# Side-chain changes in a minibinder against a Bradyrhizobium HEPN domain protein

The starting design was a helical, 74-residue minibinder modelled against the pEK499-p136 HEPN domain-containing protein from an unclassified Bradyrhizobium. All structures and binding outcomes reported here were computed, not measured.

Target sequence: MTDYAVTVRHFAQRTRKNLEKIEELSKLKPNEYFEVTQLIISAIGLLMFPQQEFFDDIPKKSLAELKKDGWPIPSFEHGQERTQNLRDLVKNMRNSFAHFNIDFASDKGAIKGVYLWNRSRETEPPNWVCYLSISDLREIFGKFARLIEKKSQGCYSEIVINQVRSEIRRALRG

Starting binder sequence: SLSDEDIEELKKLLPELEEELEKGGPDFYSILIKAFITYVRLANAEKDPEKRLAIFFKGLDVAQEKLIKYNESQ

The binder met the target through its second and third helices. On helix 2, F36 and I37 lay against a largely nonpolar target surface including I41, I44, G45, M48 and F100, while N44 hydrogen-bonded to the target's Q51 and M48 backbone. On helix 3, F56 contacted target F11, G45 and F49, D61 formed a salt bridge with target R14, and L67, I68 and N71 gathered around target F34.

Each candidate was made from, and compared with, the best design so far, termed the incumbent.

## 1. F36M

With F36M in place, predicted binding was far weaker than for the incumbent. The binder's F36 had rested on target I41, I44 and G45, but the methionine version could not be placed with confidence. Glycine leaves room on a helix surface, which a flat ring may cover better than a flexible chain.

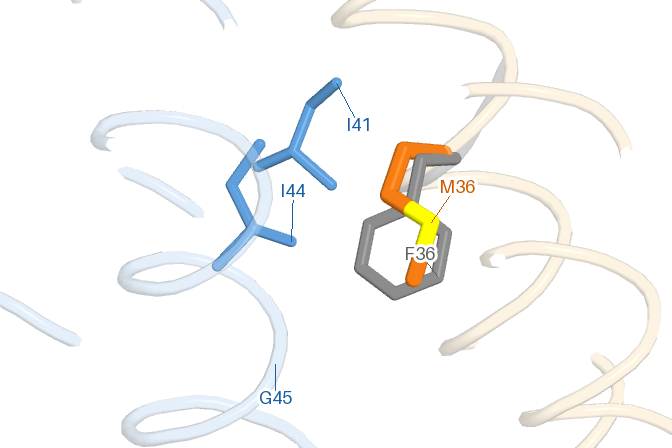
F36M beside target I41, I44 and G45, with the old side chain in gray, the new one in orange and target residues in blue. Dashes in these pictures mark polar contacts in a single prediction; only those that persist from model to model count as bonds in the text.

## 2. L67E

The binder's predicted affinity fell when it carried L67E. Leucine had contacted target F34, T37 and Q38. Glutamate kept the first two and hydrogen-bonded to T37, but lost Q38, and the binder's V40 and R41 lost contact with target F49 and M48, respectively. The new bond probably did not repay the cost of partly burying a charge.

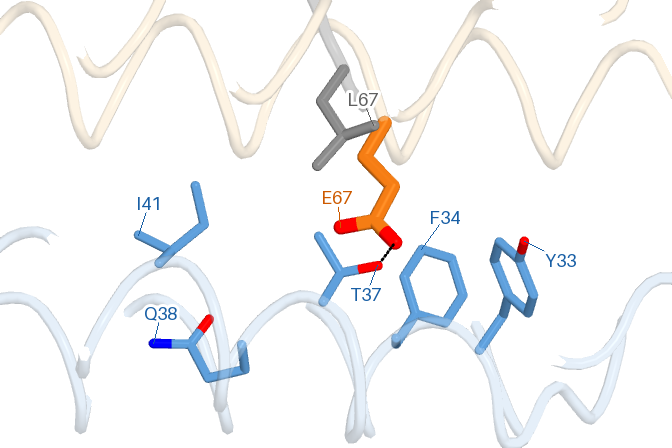
L67E with target Y33, F34, T37, Q38 and I41.

## 3. P49E

The computed effect of P49E on binding was essentially nil. The proline, in helix 3, had no consistent partner, and glutamate only grazed target T7, as expected of a peripheral position. The binder's R52 gained a hydrogen bond to the target's F49 backbone, but the change was not retained.

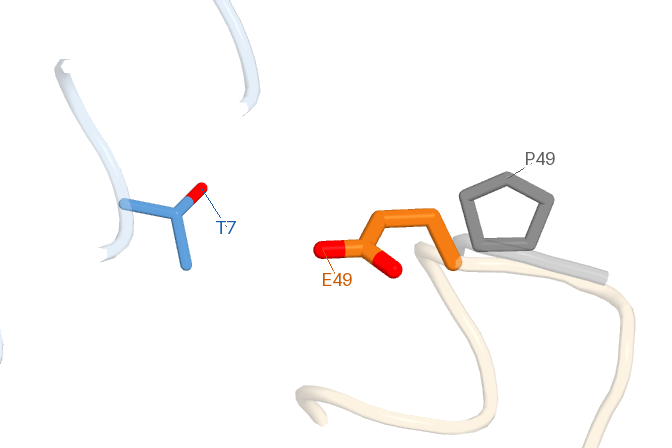
P49E near target T7.

## 4. F36N

With asparagine at position 36, modelled binding was much weaker. Of the ring's target partners, I41, I44 and G45, only I41 remained, and the salt bridge from binder D61 to target R14 also disappeared. A small polar amide seemed poorly suited to this nonpolar patch. Together with the methionine result, this suggested a need for the ring's shape as well as its hydrophobicity.

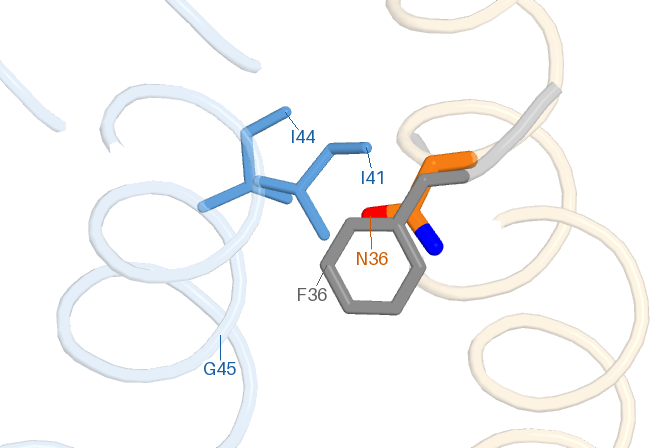
F36N against target I41, I44 and G45.

## 5. I68T

Predicted affinity rose with I68T, and this candidate became the incumbent. Isoleucine had leaned on target F34, whereas threonine only brushed it. The binder's F57 gained target T7, while L32, V40 and R52 each gave up a contact. These shifts did not readily explain the improvement, although a smaller, more polar residue may suit the interface rim.

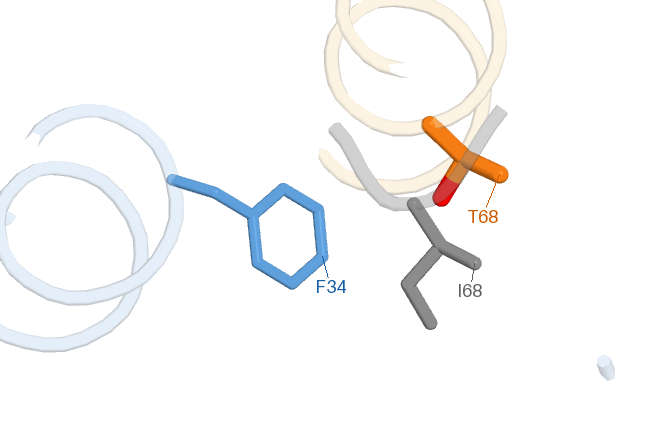
I68T next to target F34.

## 6. I37L

The effect of I37L on predicted binding was strongly unfavorable. In the incumbent, I37 nestled among target I44, M48, F97, A98 and F100; with leucine, no reliable binding arrangement emerged. The two residues are equal in size but branch at different carbons, so this pocket appeared to select for shape.

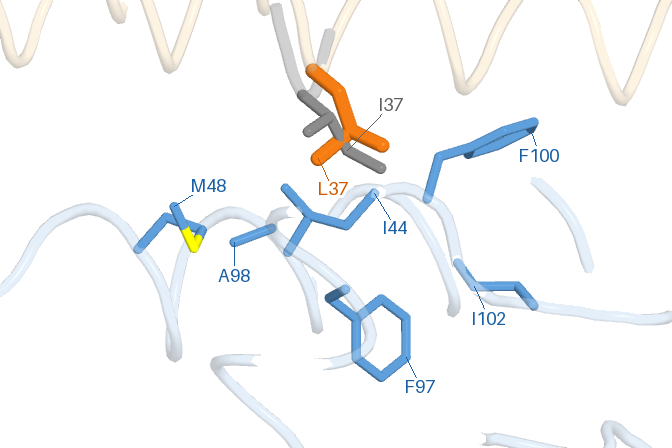
I37L among target I44, M48, F97, A98, F100 and I102.

## 7. I37L, R52G and L67H

With I37L, R52G and L67H in place, predicted binding was far weaker, and the binder's position was uncertain. Besides altering the pocket residue, the changes removed an arginine that lay on target Y4 and put a more polar ring where leucine had met target F34, T37 and Q38. I37L alone had produced a similar drop, so little could be inferred about the other two.

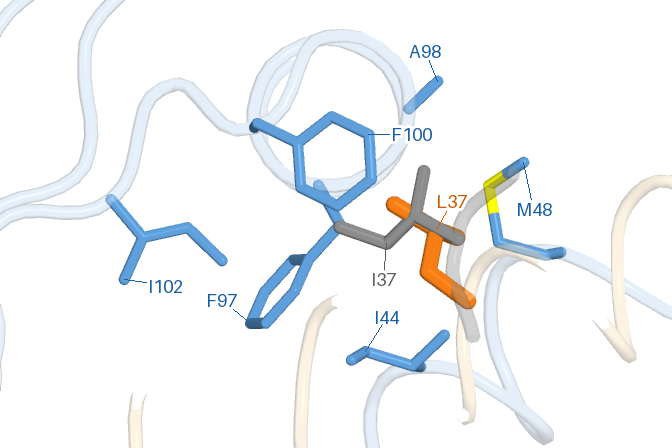
I37L with target I44, M48, F97, A98, F100 and I102.

## 8. V40E, N44L and L67R

Computed affinity fell sharply when the binder carried V40E, N44L and L67R, and no dependable complex was obtained. Glutamate replaced a valine resting on target M48, leucine could not reproduce asparagine's hydrogen bonds to the target's Q51 and M48 backbone, and arginine brought charge to the site beside target F34. Each was a plausible liability, but their effects were not separated.

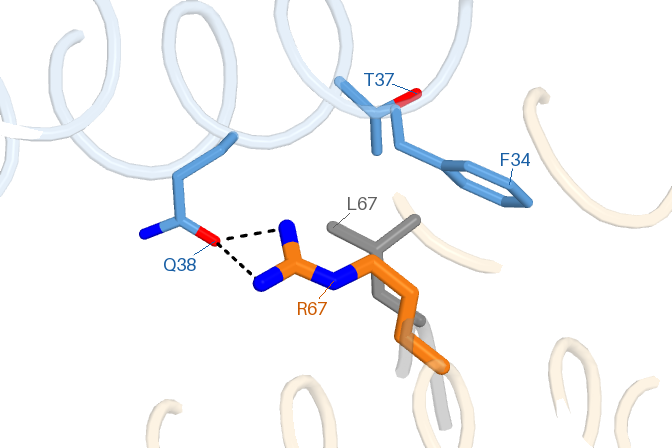
L67R beside target F34, T37 and Q38.

## 9. Y29F, K34Q and L53F

Together, Y29F, K34Q and L53F had a large unfavorable effect on predicted binding. Their contacts nevertheless persisted: binder F29 with target Y33 and T37, binder Q34 with target F100, and binder F53 with target T7 and F49, now joined by Y4. Elsewhere, binder F57 lost target A171. The contacts did not account for so large a decline, and no single change could be blamed.

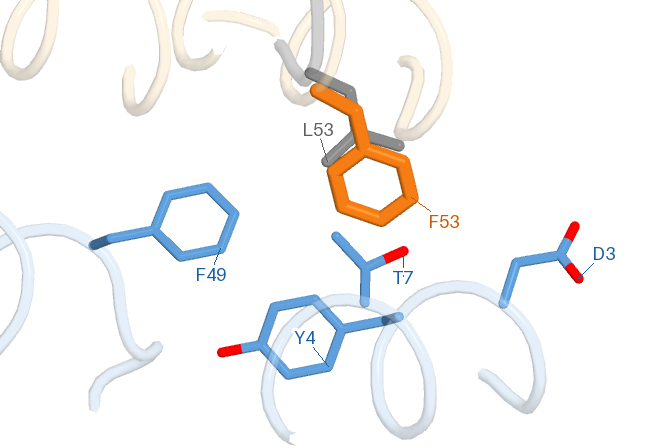
L53F with target D3, Y4, T7 and F49.

## 10. Y29W

With Y29W in place, modelled binding was much weaker than for the incumbent. Tyrosine, on helix 2, had lain against target Y33 and T37, while the tryptophan version had no well-defined placement. The larger indole may not have fitted there, and it also lacks tyrosine's hydroxyl.

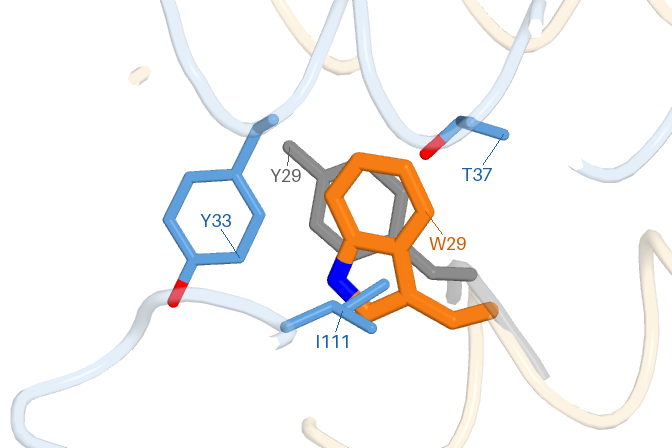
Y29W near target Y33, T37 and I111.

## 11. N44A

Predicted affinity dropped steeply when the binder carried N44A. Alanine lost the hydrogen bonds to the target's Q51 and M48 backbone and made no lasting contact of its own. Binder F57 also parted from target T7 and A171. The amide probably served as a polar anchor that helped hold the helices in register.

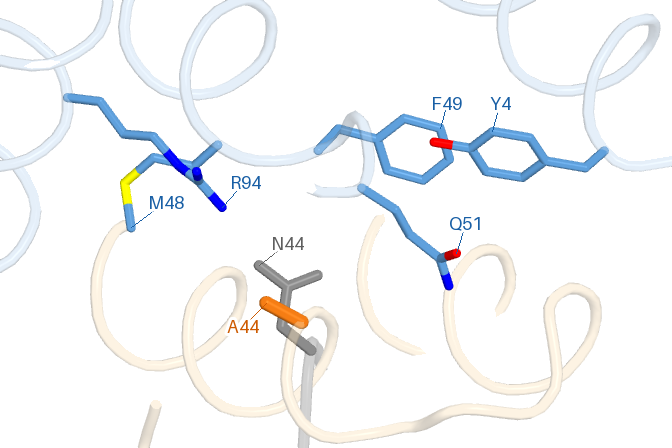
N44A with target Y4, M48, F49, Q51 and R94.

## 12. F36M, I37R and L53A

The computed effect of F36M, I37R and L53A was strongly unfavorable, and the complex could not be modelled with confidence. The changes removed the ring from target I41 and I44, introduced a charge at the pocket lined by target M48, F97 and F100, and shortened the side chain facing target T7 and F49. F36M had already been damaging alone, so the cost of the others remained unknown.

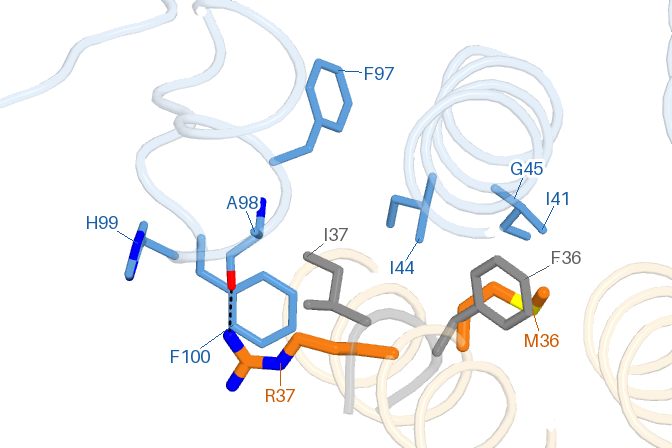
I37R and F36M with target I41, I44, G45, F97, A98, H99 and F100.

## 13. T38V, P49E and Q64N

With T38V, P49E and Q64N in place, predicted binding was stronger, and all three passed into the new incumbent. Valine, with a methyl in place of threonine's hydroxyl, turned a glancing contact with target F100 into a firm one. Binder E49 now lay on target Y4 and hydrogen-bonded to target Q51. The shorter N64 gave up a hydrogen bond to target Q38 and only skimmed target residues A171 to G174.

Better nonpolar packing may have helped, but the gain belonged to the set. P49E alone had been neutral in the starting design.

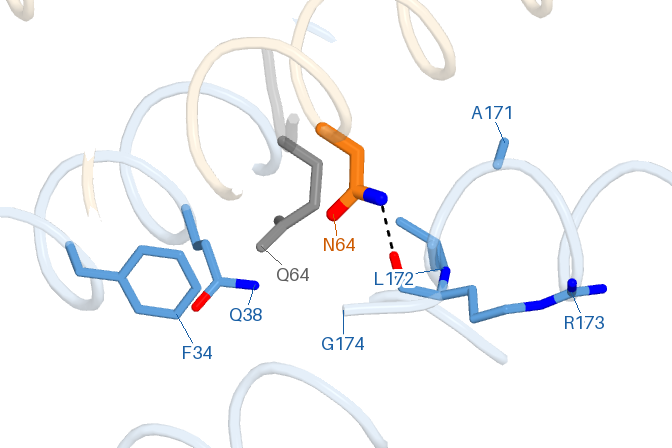
Q64N with target F34, Q38, A171, L172, R173 and G174.

## 14. Y29H, D61E and T68I

Modelled affinity fell when the binder carried Y29H, D61E and T68I. Histidine stayed on target Y33 and hydrogen-bonded to target T37. Binder D61 had by then paired with target R170, and the longer glutamate lost that salt bridge. The restored I68 made only light contact with target F34. The binder also shifted on the target, losing the bond from its E49 to target Q51. The lost salt bridge and the reversal of a favorable change were both possible causes.

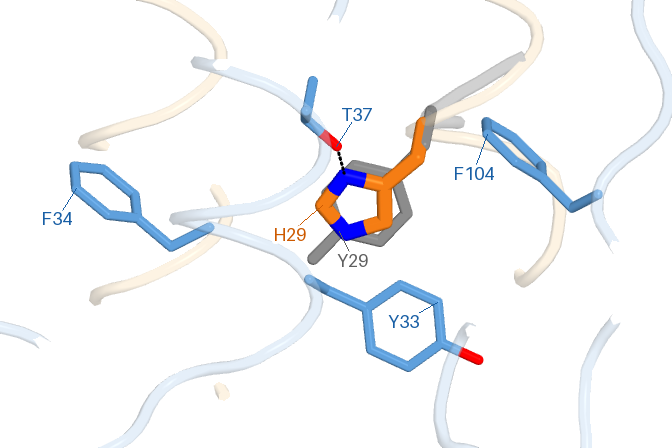
Y29H beside target Y33, F34, T37 and F104.

## 15. L53S

The predicted effect of L53S was favorable, and this candidate replaced the incumbent. Leucine had contacted target T2, Y4, T7 and F49, whereas serine only grazed the last three. One helical turn away, binder F57 gained contacts with target F11, F49 and L172, suggesting that the smaller neighbor let its ring settle more fully. Phenylalanine and alanine at position 53 had appeared only alongside other changes, so neither tested this explanation.

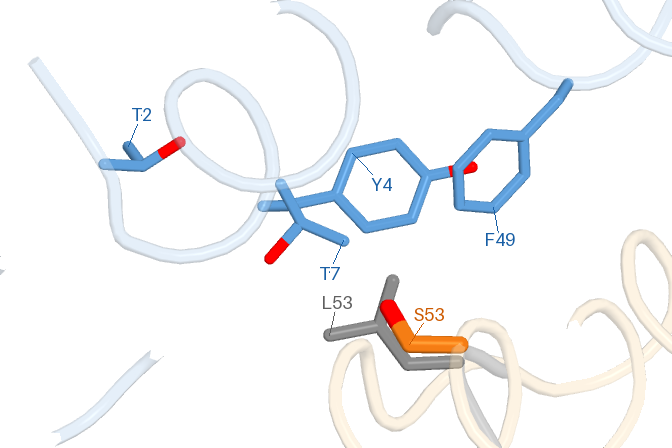
L53S with target T2, Y4, T7 and F49.

## 16. F56Y

With F56Y in place, predicted binding was weaker. Tyrosine kept the ring's contacts with target F11, G45 and F49, and binder R52 gained a hydrogen bond to the target's F49 backbone. On helix 2, however, I37 lost target F97, V38 lost target F100, and R41 lost its hydrogen bond to the target's A98 backbone. Accommodating a hydroxyl in this nonpolar site may have eased that helix away.

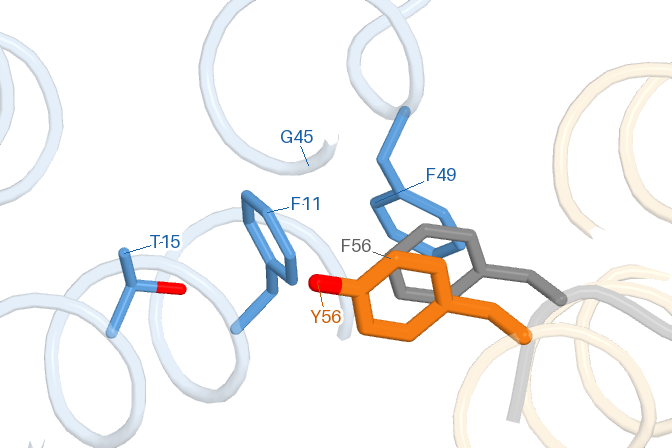
F56Y among target F11, T15, G45 and F49.

## 17. N71Q

Computed affinity held about steady when the binder carried N71Q. Both amides, near the end of helix 3, rested on target F34, and the extra methylene added no new partner. The incumbent was retained.

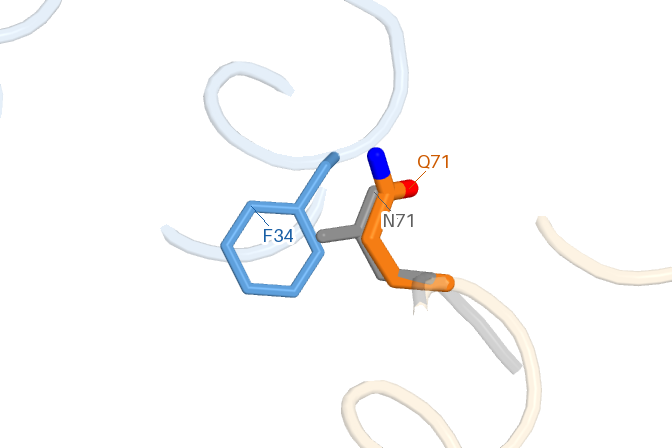
N71Q next to target F34.

## The final design

Candidate 15 was the best design overall, carrying T38V, P49E, L53S, Q64N and I68T. Its predicted binding was far stronger than that of the starting design, and its interface was modelled with confidence.

Final binder sequence: SLSDEDIEELKKLLPELEEELEKGGPDFYSILIKAFIVYVRLANAEKDEEKRSAIFFKGLDVANEKLTKYNESQ

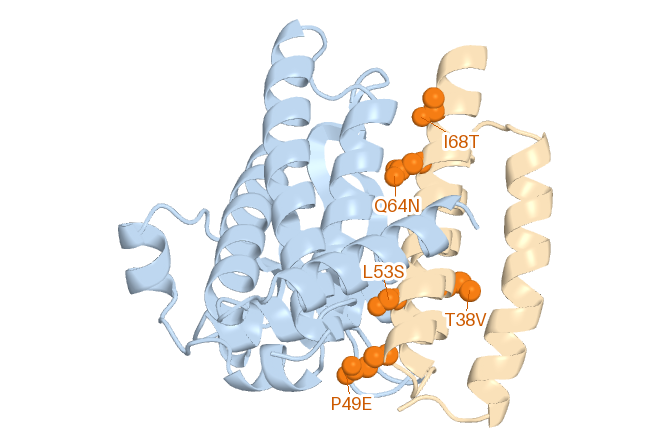
The final complex, with the target in pale blue, the binder in pale orange and side chains that differ from the start as orange spheres.

## What the target wants from a binder

The predictions favored a closely fitted nonpolar core: phenylalanine at binder position 36 against target I41 and I44, isoleucine at 37 in the pocket around target M48, F97 and F100, and phenylalanine at 56 against target F11, G45 and F49. Even the conservative changes F36M, I37L and F56Y lowered predicted affinity. Binder F57 also packed broadly, reaching target F11, I168 and L172, although it was never varied.

Around this core, the models favored asparagine at binder position 44, hydrogen-bonded to the target's M48 backbone. They preferred tyrosine to tryptophan at 29, against target Y33 and T37, and leucine to glutamate at 67, against target F34 and T37. Smaller polar residues were favored at 53 and 68, and either amide served at 71. V38, E49 and N64 were supported only as a group.

The predictions argued against reshaping the core side chains, adding polarity at binder positions 36 or 56, placing a negative charge at 67, enlarging the ring at 29, or removing the amide at 44.